# Reading a minibinder's interface with a PIN family toxin

The target is a putative PIN family toxin component of a Flavobacteriaceae toxin-antitoxin system, possibly a single domain of it: MKKEKIILDTNLWISFIISDKLKSLDIILKENNVKFLYSSHLLEEIDNVIRRPKFKKYFSESNWYLLIELFTTYGIQIDVVSNLAICRDSKDNFLLNLAIDGKADFLITGDNDLLVLEKIENTRIVTFSDYINNKPIK

The starting binder has 84 residues: MELEEFIRHFEFMKRKAAEEGVKASLDIKLLDGKILELTATFEMNGNTASTTEYVSIDSEYYGANLFNALVEFFRFYKKFKAAQ

Here is the predicted structure of the unmutated complex.
């Protein structure tokens, strides 16, 4: 079976870290045979947020080790070359270009500016709740 | 991610590898004042293997590239260990 390819936006990554749900994410990815796509831009956004002093307390060395392990096991880095300005005022066009270049099946986000598009090429744009609740089995 | 943090995370990985019988070491060189040459070396059962990542200190993605070097080193470590 072909592995499903998803994108988790920056805020969703931060949410899993803050809520101590990285182990839950590991279970979801393993059980659903999923890989996640990322780019240098996405990773830099995550890094910039987690380095803020108020987030430092959520990043013990064990949490860093778990995060590295997740990226090692499920992550696929995409060299994004597309540069389309699909959402005129959206700072998140890089996620749409990642989806295009990585041929993602889902872009999972809470950003209404992305959600109103519903899809881009063969990528469906959904909330995390919709992804989990409406996901086809297998 | 700053280089100091990268080294701290590698040291944590080194301690975890030692619990499984694998020696790990990190060599860092700065090429032409611009490019970090990061080499991880792993040893187990008399066998040694190394992998290298290059990170430009002037890159707009410097922190992300250091993070990804850790990912690639951990990926290499798991492959090395599995082959033992």
């Amino acid at each position: 079976m072909k592995k499903e390819k998803i994108i988790l936006d920056t805020n969703l990554w931060i949410s899993f870290i803050i809520s101590d749900k990285l182990k839950s994410l590991d279970i979801i990815l393993k059980e659903n045979n999923v890989k996640f796509l990322y780019s240098s831009h996405l990773l830099e956004e995550i890094d910039n947020v987690i380095r803020r002093p108020k987030f430092k307390k959520y990043f013990s060395e064990s949490n860093w080790y778990l995060l590295i392990e997740l990226f090692t096991t499920y992550g696929i880095q995409i060299d994004v070359v597309s540069n389309l300005a699909i959402c005129r005022d959206s700072k998140d066009n890089f996620l749409l270009n990642l989806a295009i270049d990585g041929k993602a099946d889902f872009l999972i986000t809470g950003d209404n500016d992305l959600l109103v598009l519903e899809k881009i090429e063969n990528t469906r744009i959904v909330t995390f709740s919709d992804y989990i609740n409406n996901k086809p089995i297998k | 991610m700053e280089l100091e943090e990268f080294i701290r995370h590698f040291e944590f990985m080194k301690r975890k590898a030692a619990e499984e019988g694998v020696k790990a070491s990190l060599d860092i060189k700065l090429l032409d004042g611009k490019i970090l040459e990061l080499t991880a070396t792993f040893e187990m059962n008399g066998n040694t293997a190394s992998t290298t990542e290059y990170v430009s200190i002037d890159s707009e993605y410097y922190g992300a590239n250091l993070f990804n070097a850790l990912v690639e080193f951990f990926r290499f470590y798991k492959k090395f260990k599995a082959a033992q």

The site is mostly helical. On the target, L43, W64, L67, I68 and F71 form a hydrophobic patch, with S40, H41 and E44 toward one side and Y65, E69 and T72 toward another. The binder meets it with two helices and nearby loops.

All structures and binding outcomes here are computer predictions, not measurements. Each step makes one mutation in the running best, initially the starting binder, and is compared with it.

## The interface rim and the hydrophobic patch

Step 1. Binder E2, in the N-terminal loop, packs against target R51 and forms a salt bridge with it. What does E2D do?

Result: The mutation is predicted to be neutral and is not kept. Aspartate loses the packing but retains the salt bridge, so the shorter acid seems sufficient.

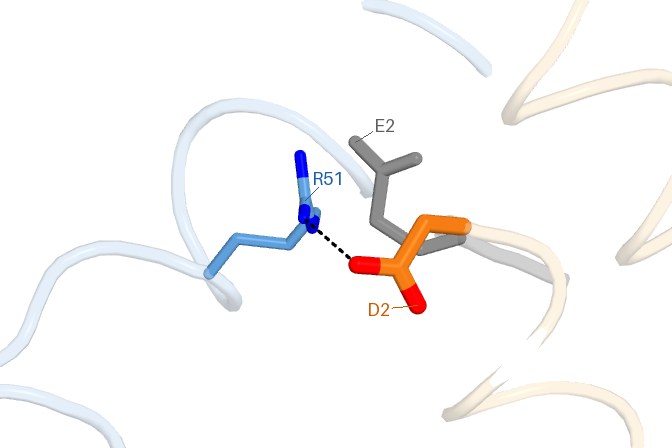
Binder E2D beside target R51, with the old side chain gray, the new one orange and target residues blue. These views use one predicted model apiece and draw its polar contacts as dashes; some don't hold up in repeat predictions, and the text doesn't count them.

Step 2. Binder F67, in helix 2, rests against target L43, W64, L67, I68 and F71. How does F67Y fare?

Result: It is predicted to be strongly deleterious, and F67 stays. Tyrosine touches the same residues, while binder H9 gains a hydrogen bond to target W64 and binder K78 loses its salt bridge to target E69. The likely cost is burying a hydroxyl among nonpolar side chains.

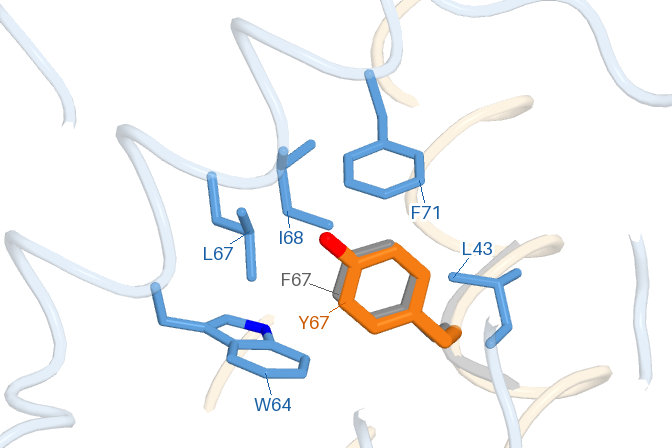
Binder F67Y with target L43, W64, L67, I68 and F71.

Step 3. Binder E60, in a loop, only grazes target E44. What follows from E60Q?

Result: The swap is predicted to be harmless but brings no gain, and is dropped. Glutamine is just as peripheral, probably too distant for the lost charge to matter.

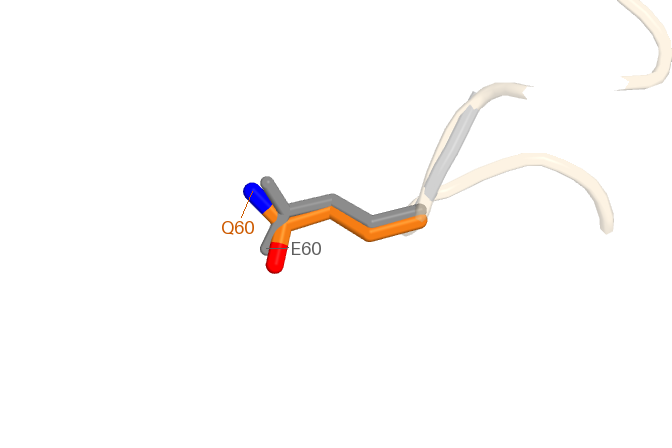
Binder E60Q, with no target residue near enough to draw.

Step 4. Binder K78, in helix 2, forms a salt bridge with target E69. How does K78R compare?

Result: Predicted binding is about the same, so K78 remains. Arginine gives up the bridge, packs against target T72 and hydrogen-bonds to target T73, while binder R75 gains a bond to the backbone of target G75. These exchanges may cancel out.

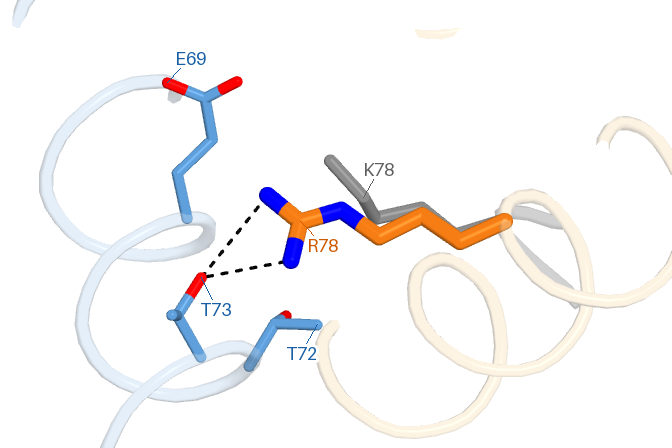
Binder K78R with target E69, T72 and T73.

## The start of helix 2 and its surroundings

Step 5. Binder A64 packs against target L43 and E44, and its backbone hydrogen-bonds to E44. What happens with A64R?

Result: The variant is predicted to bind far more weakly and is discarded. Arginine forms a salt bridge with target E44 and touches S40, and binder R75 and K78 gain hydrogen bonds. However, the backbone bond disappears, binder Y61 leaves target S40 and H41, and binder F67 leaves target L67. A bulky side chain probably prevents this end of the helix from seating closely.

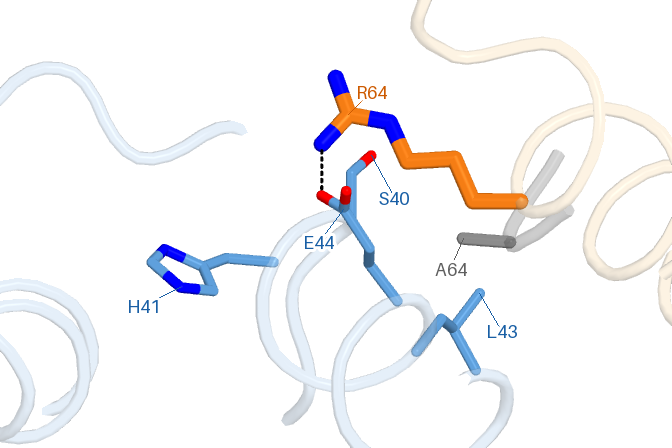
Binder A64R with target S40, H41, L43 and E44.

Step 6. Binder F67 spans the target's hydrophobic patch, from L43 to F71. What is the effect of F67V?

Result: This mutation is predicted to be neutral and is not adopted. Valine reaches only target L43 and W64. Set beside tyrosine, it suggests that being nonpolar matters more here than filling the space.

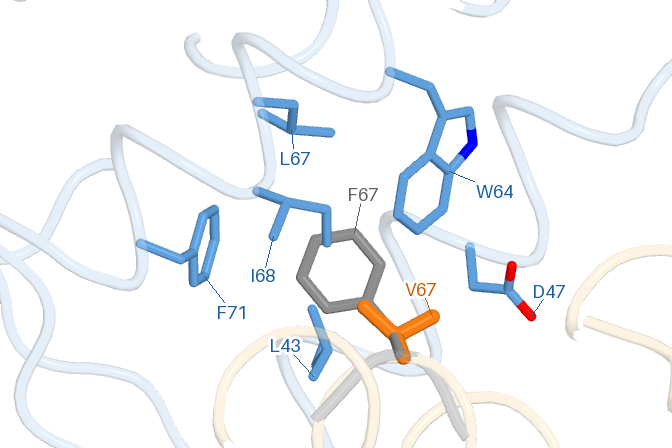
Binder F67V with target L43, D47, W64, L67, I68 and F71.

Step 7. Binder A64 lies against target L43 and E44, with its backbone bonded to the latter. What does A64G do?

Result: A64G is predicted to be beneficial and joins the running best. Glycine loses the packing but keeps the backbone bond, and binder G63 adds its own to target E44. Binder N65 now hydrogen-bonds to target S40, and binder N68 packs against L43 while losing its bond to Q77. Removing the methyl group plausibly lets the helix's first turn, with its free backbone NH groups, settle against the target's carboxylate.

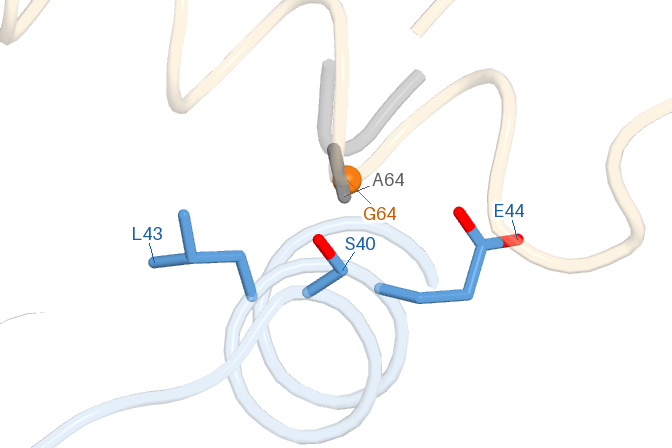
Binder A64G with target S40, L43 and E44.

Step 8. In the running best, binder loop residue Y61 packs against target S40, H41 and E44 and hydrogen-bonds to H41. How does Y61D fare?

Result: The prediction is neutral, and Y61 stays. Aspartate preserves these contacts, so the aromatic ring appears dispensable.

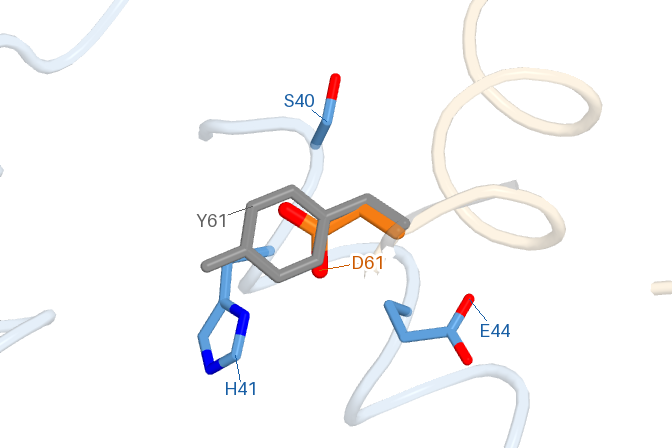
Binder Y61D with target S40, H41 and E44.

Step 9. Binder N68, in helix 2, hydrogen-bonds to target Y38 and touches L43. What comes of N68R?

Result: Little changes in predicted binding, and the mutation is set aside. Arginine exchanges both contacts for packing against target Q77, which suggests a tolerant edge position.

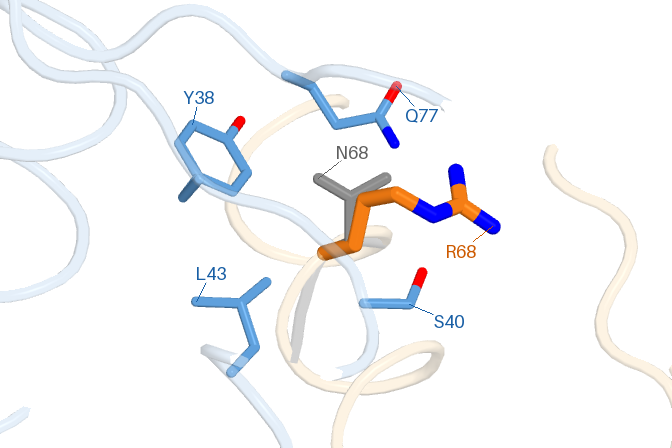
Binder N68R with target Y38, S40, L43 and Q77.

Step 10. Binder Y61 lies along target S40, H41 and E44, hydrogen-bonded to H41. What about Y61L?

Result: Leucine is predicted to be harmless, without earning a place. It keeps the packing and loses the hydrogen bond, while binder R75 replaces N68 as the partner of target Y38. With both aspartate and leucine tolerated, binder position 61 seems to need no particular chemistry.

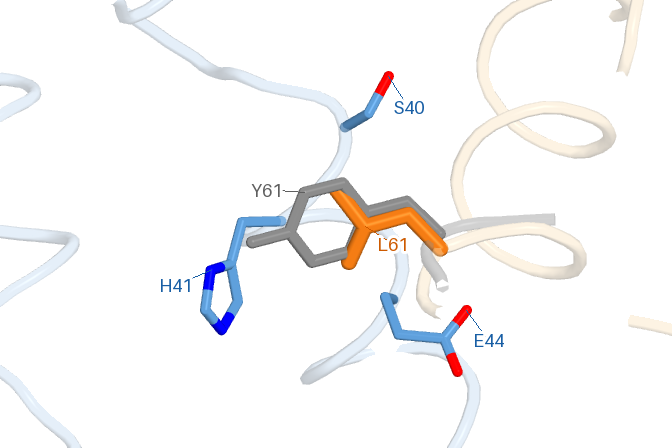
Binder Y61L with target S40, H41 and E44.

## Facing the target helix from E61 to T72

Step 11. Binder F12, in helix 1, packs against target E61, S62 and Y65. What does F12K do?

Result: It is predicted to be harmful, so F12 is retained. Lysine hardly reaches target E61, and binder R8 and H9 lose their salt bridge and hydrogen bond to that residue. The ring probably provides a broad surface that holds its neighbors in position, which a flexible lysine cannot do despite its complementary charge.

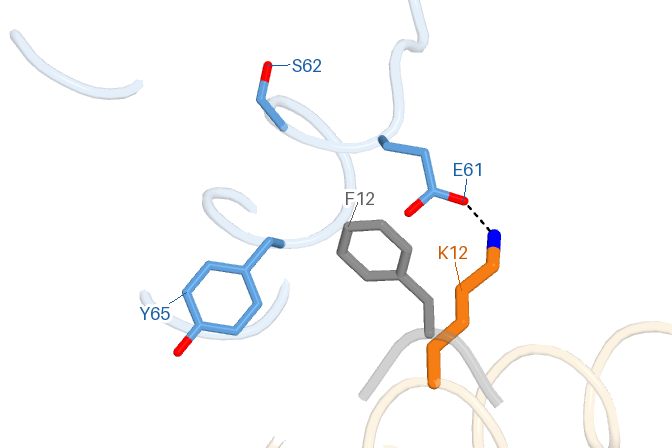
Binder F12K with target E61, S62 and Y65.

Step 12. Binder F67 still contacts target L43, W64, L67, I68 and F71. How does F67Y behave now that the binder carries G64?

Result: Once more it is predicted to bind far more weakly, and is rejected. This time tyrosine also loses touch with target W64 and F71. A large penalty in both backgrounds supports the idea that the hydroxyl suits the patch poorly.

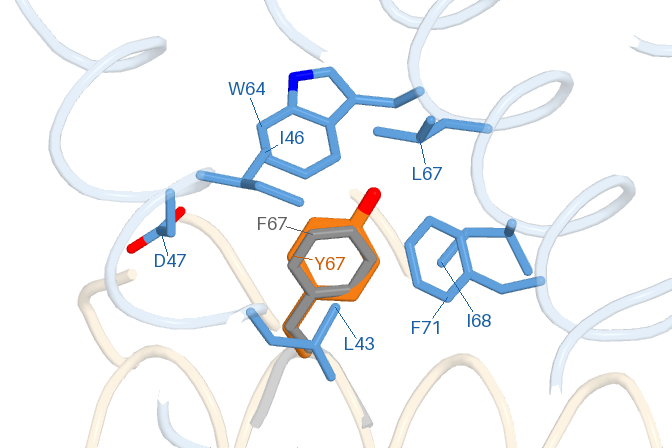
Binder F67Y with target L43, I46, D47, W64, L67, I68 and F71.

Step 13. Binder F74, in helix 2, packs against target Y65, I68, E69 and T72. What is the effect of F74Q?

Result: The variant is predicted to bind more tightly and becomes the running best. Glutamine hydrogen-bonds to target Y65 and E69 while still packing against I68, E69 and T72. This spot is partly polar, and an amide likely satisfies groups that a phenyl ring can only cover.

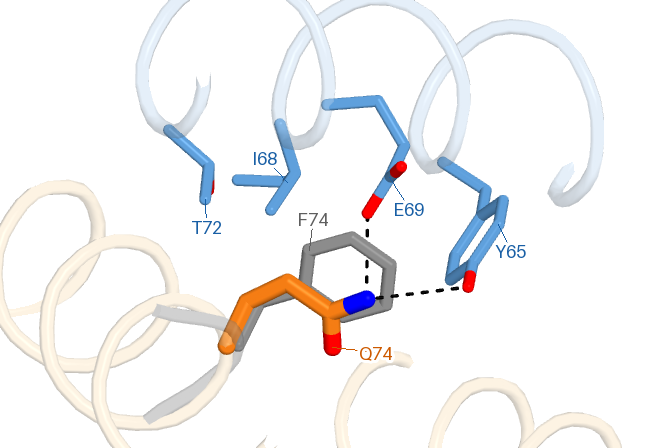
Binder F74Q with target Y65, I68, E69 and T72.

Step 14. Binder F67 sits among target L43, W64, L67, I68 and F71. What follows from F67H?

Result: Histidine is predicted to be severely deleterious and is not kept. The modelled complex is too uncertain for its contacts to be read. A polar ring in nonpolar surroundings is a plausible cause, consistent with the results for tyrosine and valine.

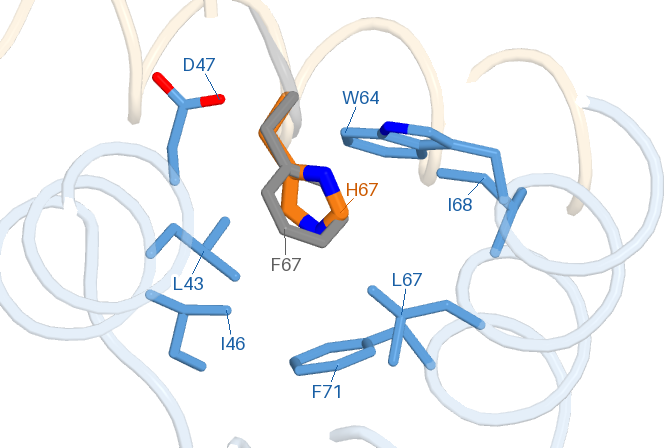
Binder F67H, laid onto the earlier design's pose, with target L43, I46, D47, W64, L67, I68 and F71.

## Beside target S40 and Y65

Step 15. Binder N65, early in helix 2, hydrogen-bonds to target S40. How does N65D compare?

Result: It is predicted to be neutral, and N65 stays. Aspartate keeps the bond, perhaps all this position needs to supply. Packing is lost between binder F67 and target F71, binder L70 and target I68, and binder Q74 and target E69, with no evident cost.

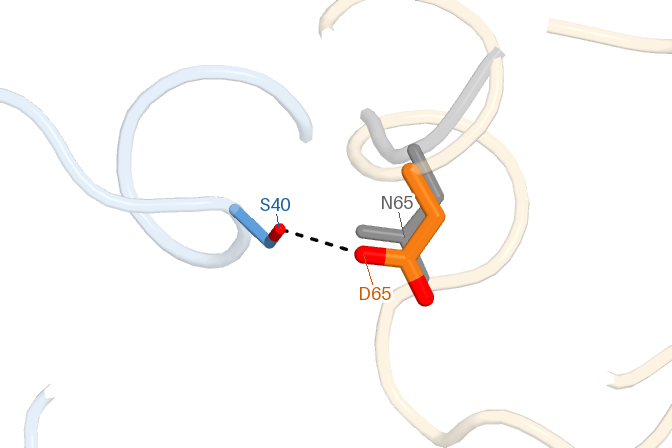
Binder N65D with target S40.

Step 16. Binder K16, in helix 1, packs against target Y65. What does K16R do?

Result: The mutation is predicted to be harmless but no improvement, and is left out. Arginine also lies against target Y65, and binder N68 regains its hydrogen bond to target Q77. Either long side chain seems able to cover the ring.

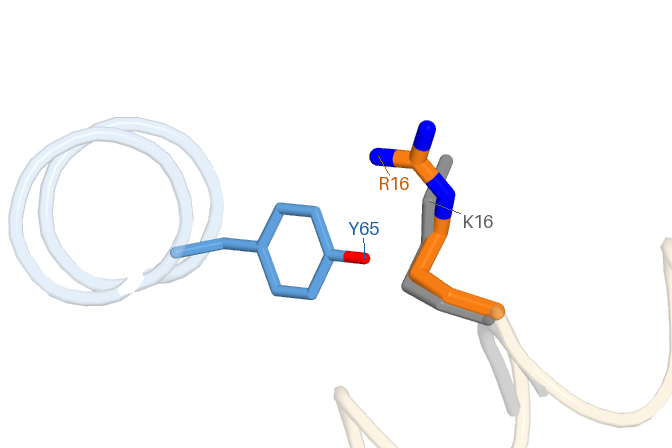
Binder K16R with target Y65.

## The assembled interface

The best design overall carries A64G and F74Q. It is predicted to bind more tightly than the start, and its interface is modelled with confidence.

Its sequence is: MELEEFIRHFEFMKRKAAEEGVKASLDIKLLDGKILELTATFEMNGNTASTTEYVSIDSEYYGGNLFNALVEFQRFYKKFKAAQ

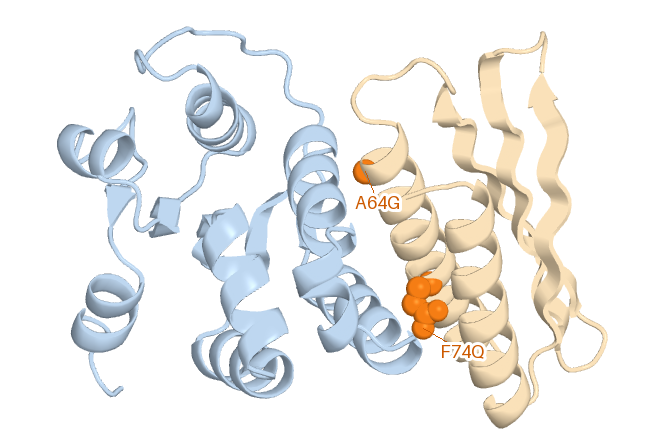
The whole final complex, with the target pale blue, the binder pale orange and side chains that differ from the start as orange spheres.

## What this target wants

The predictions favor a nonpolar residue at binder position 67, facing the target's patch around L43 and W64. Phenylalanine and valine both serve, whereas tyrosine and histidine are best avoided.

At binder position 64 they favor glycine, which appears to let the helix backbone approach target E44. Bulky arginine is disfavored there even though it forms a salt bridge. At binder position 74 they prefer glutamine, able to hydrogen-bond to target Y65 and E69. At binder position 12 they favor phenylalanine over lysine against target E61, S62 and Y65.

Binder positions 2, 16, 60, 61, 65, 68 and 78 tolerate the substitutions tried, with no predicted gain. Overall, the predictions favor a nonpolar center, a close backbone fit at target E44 and a polar partner for target Y65 and E69.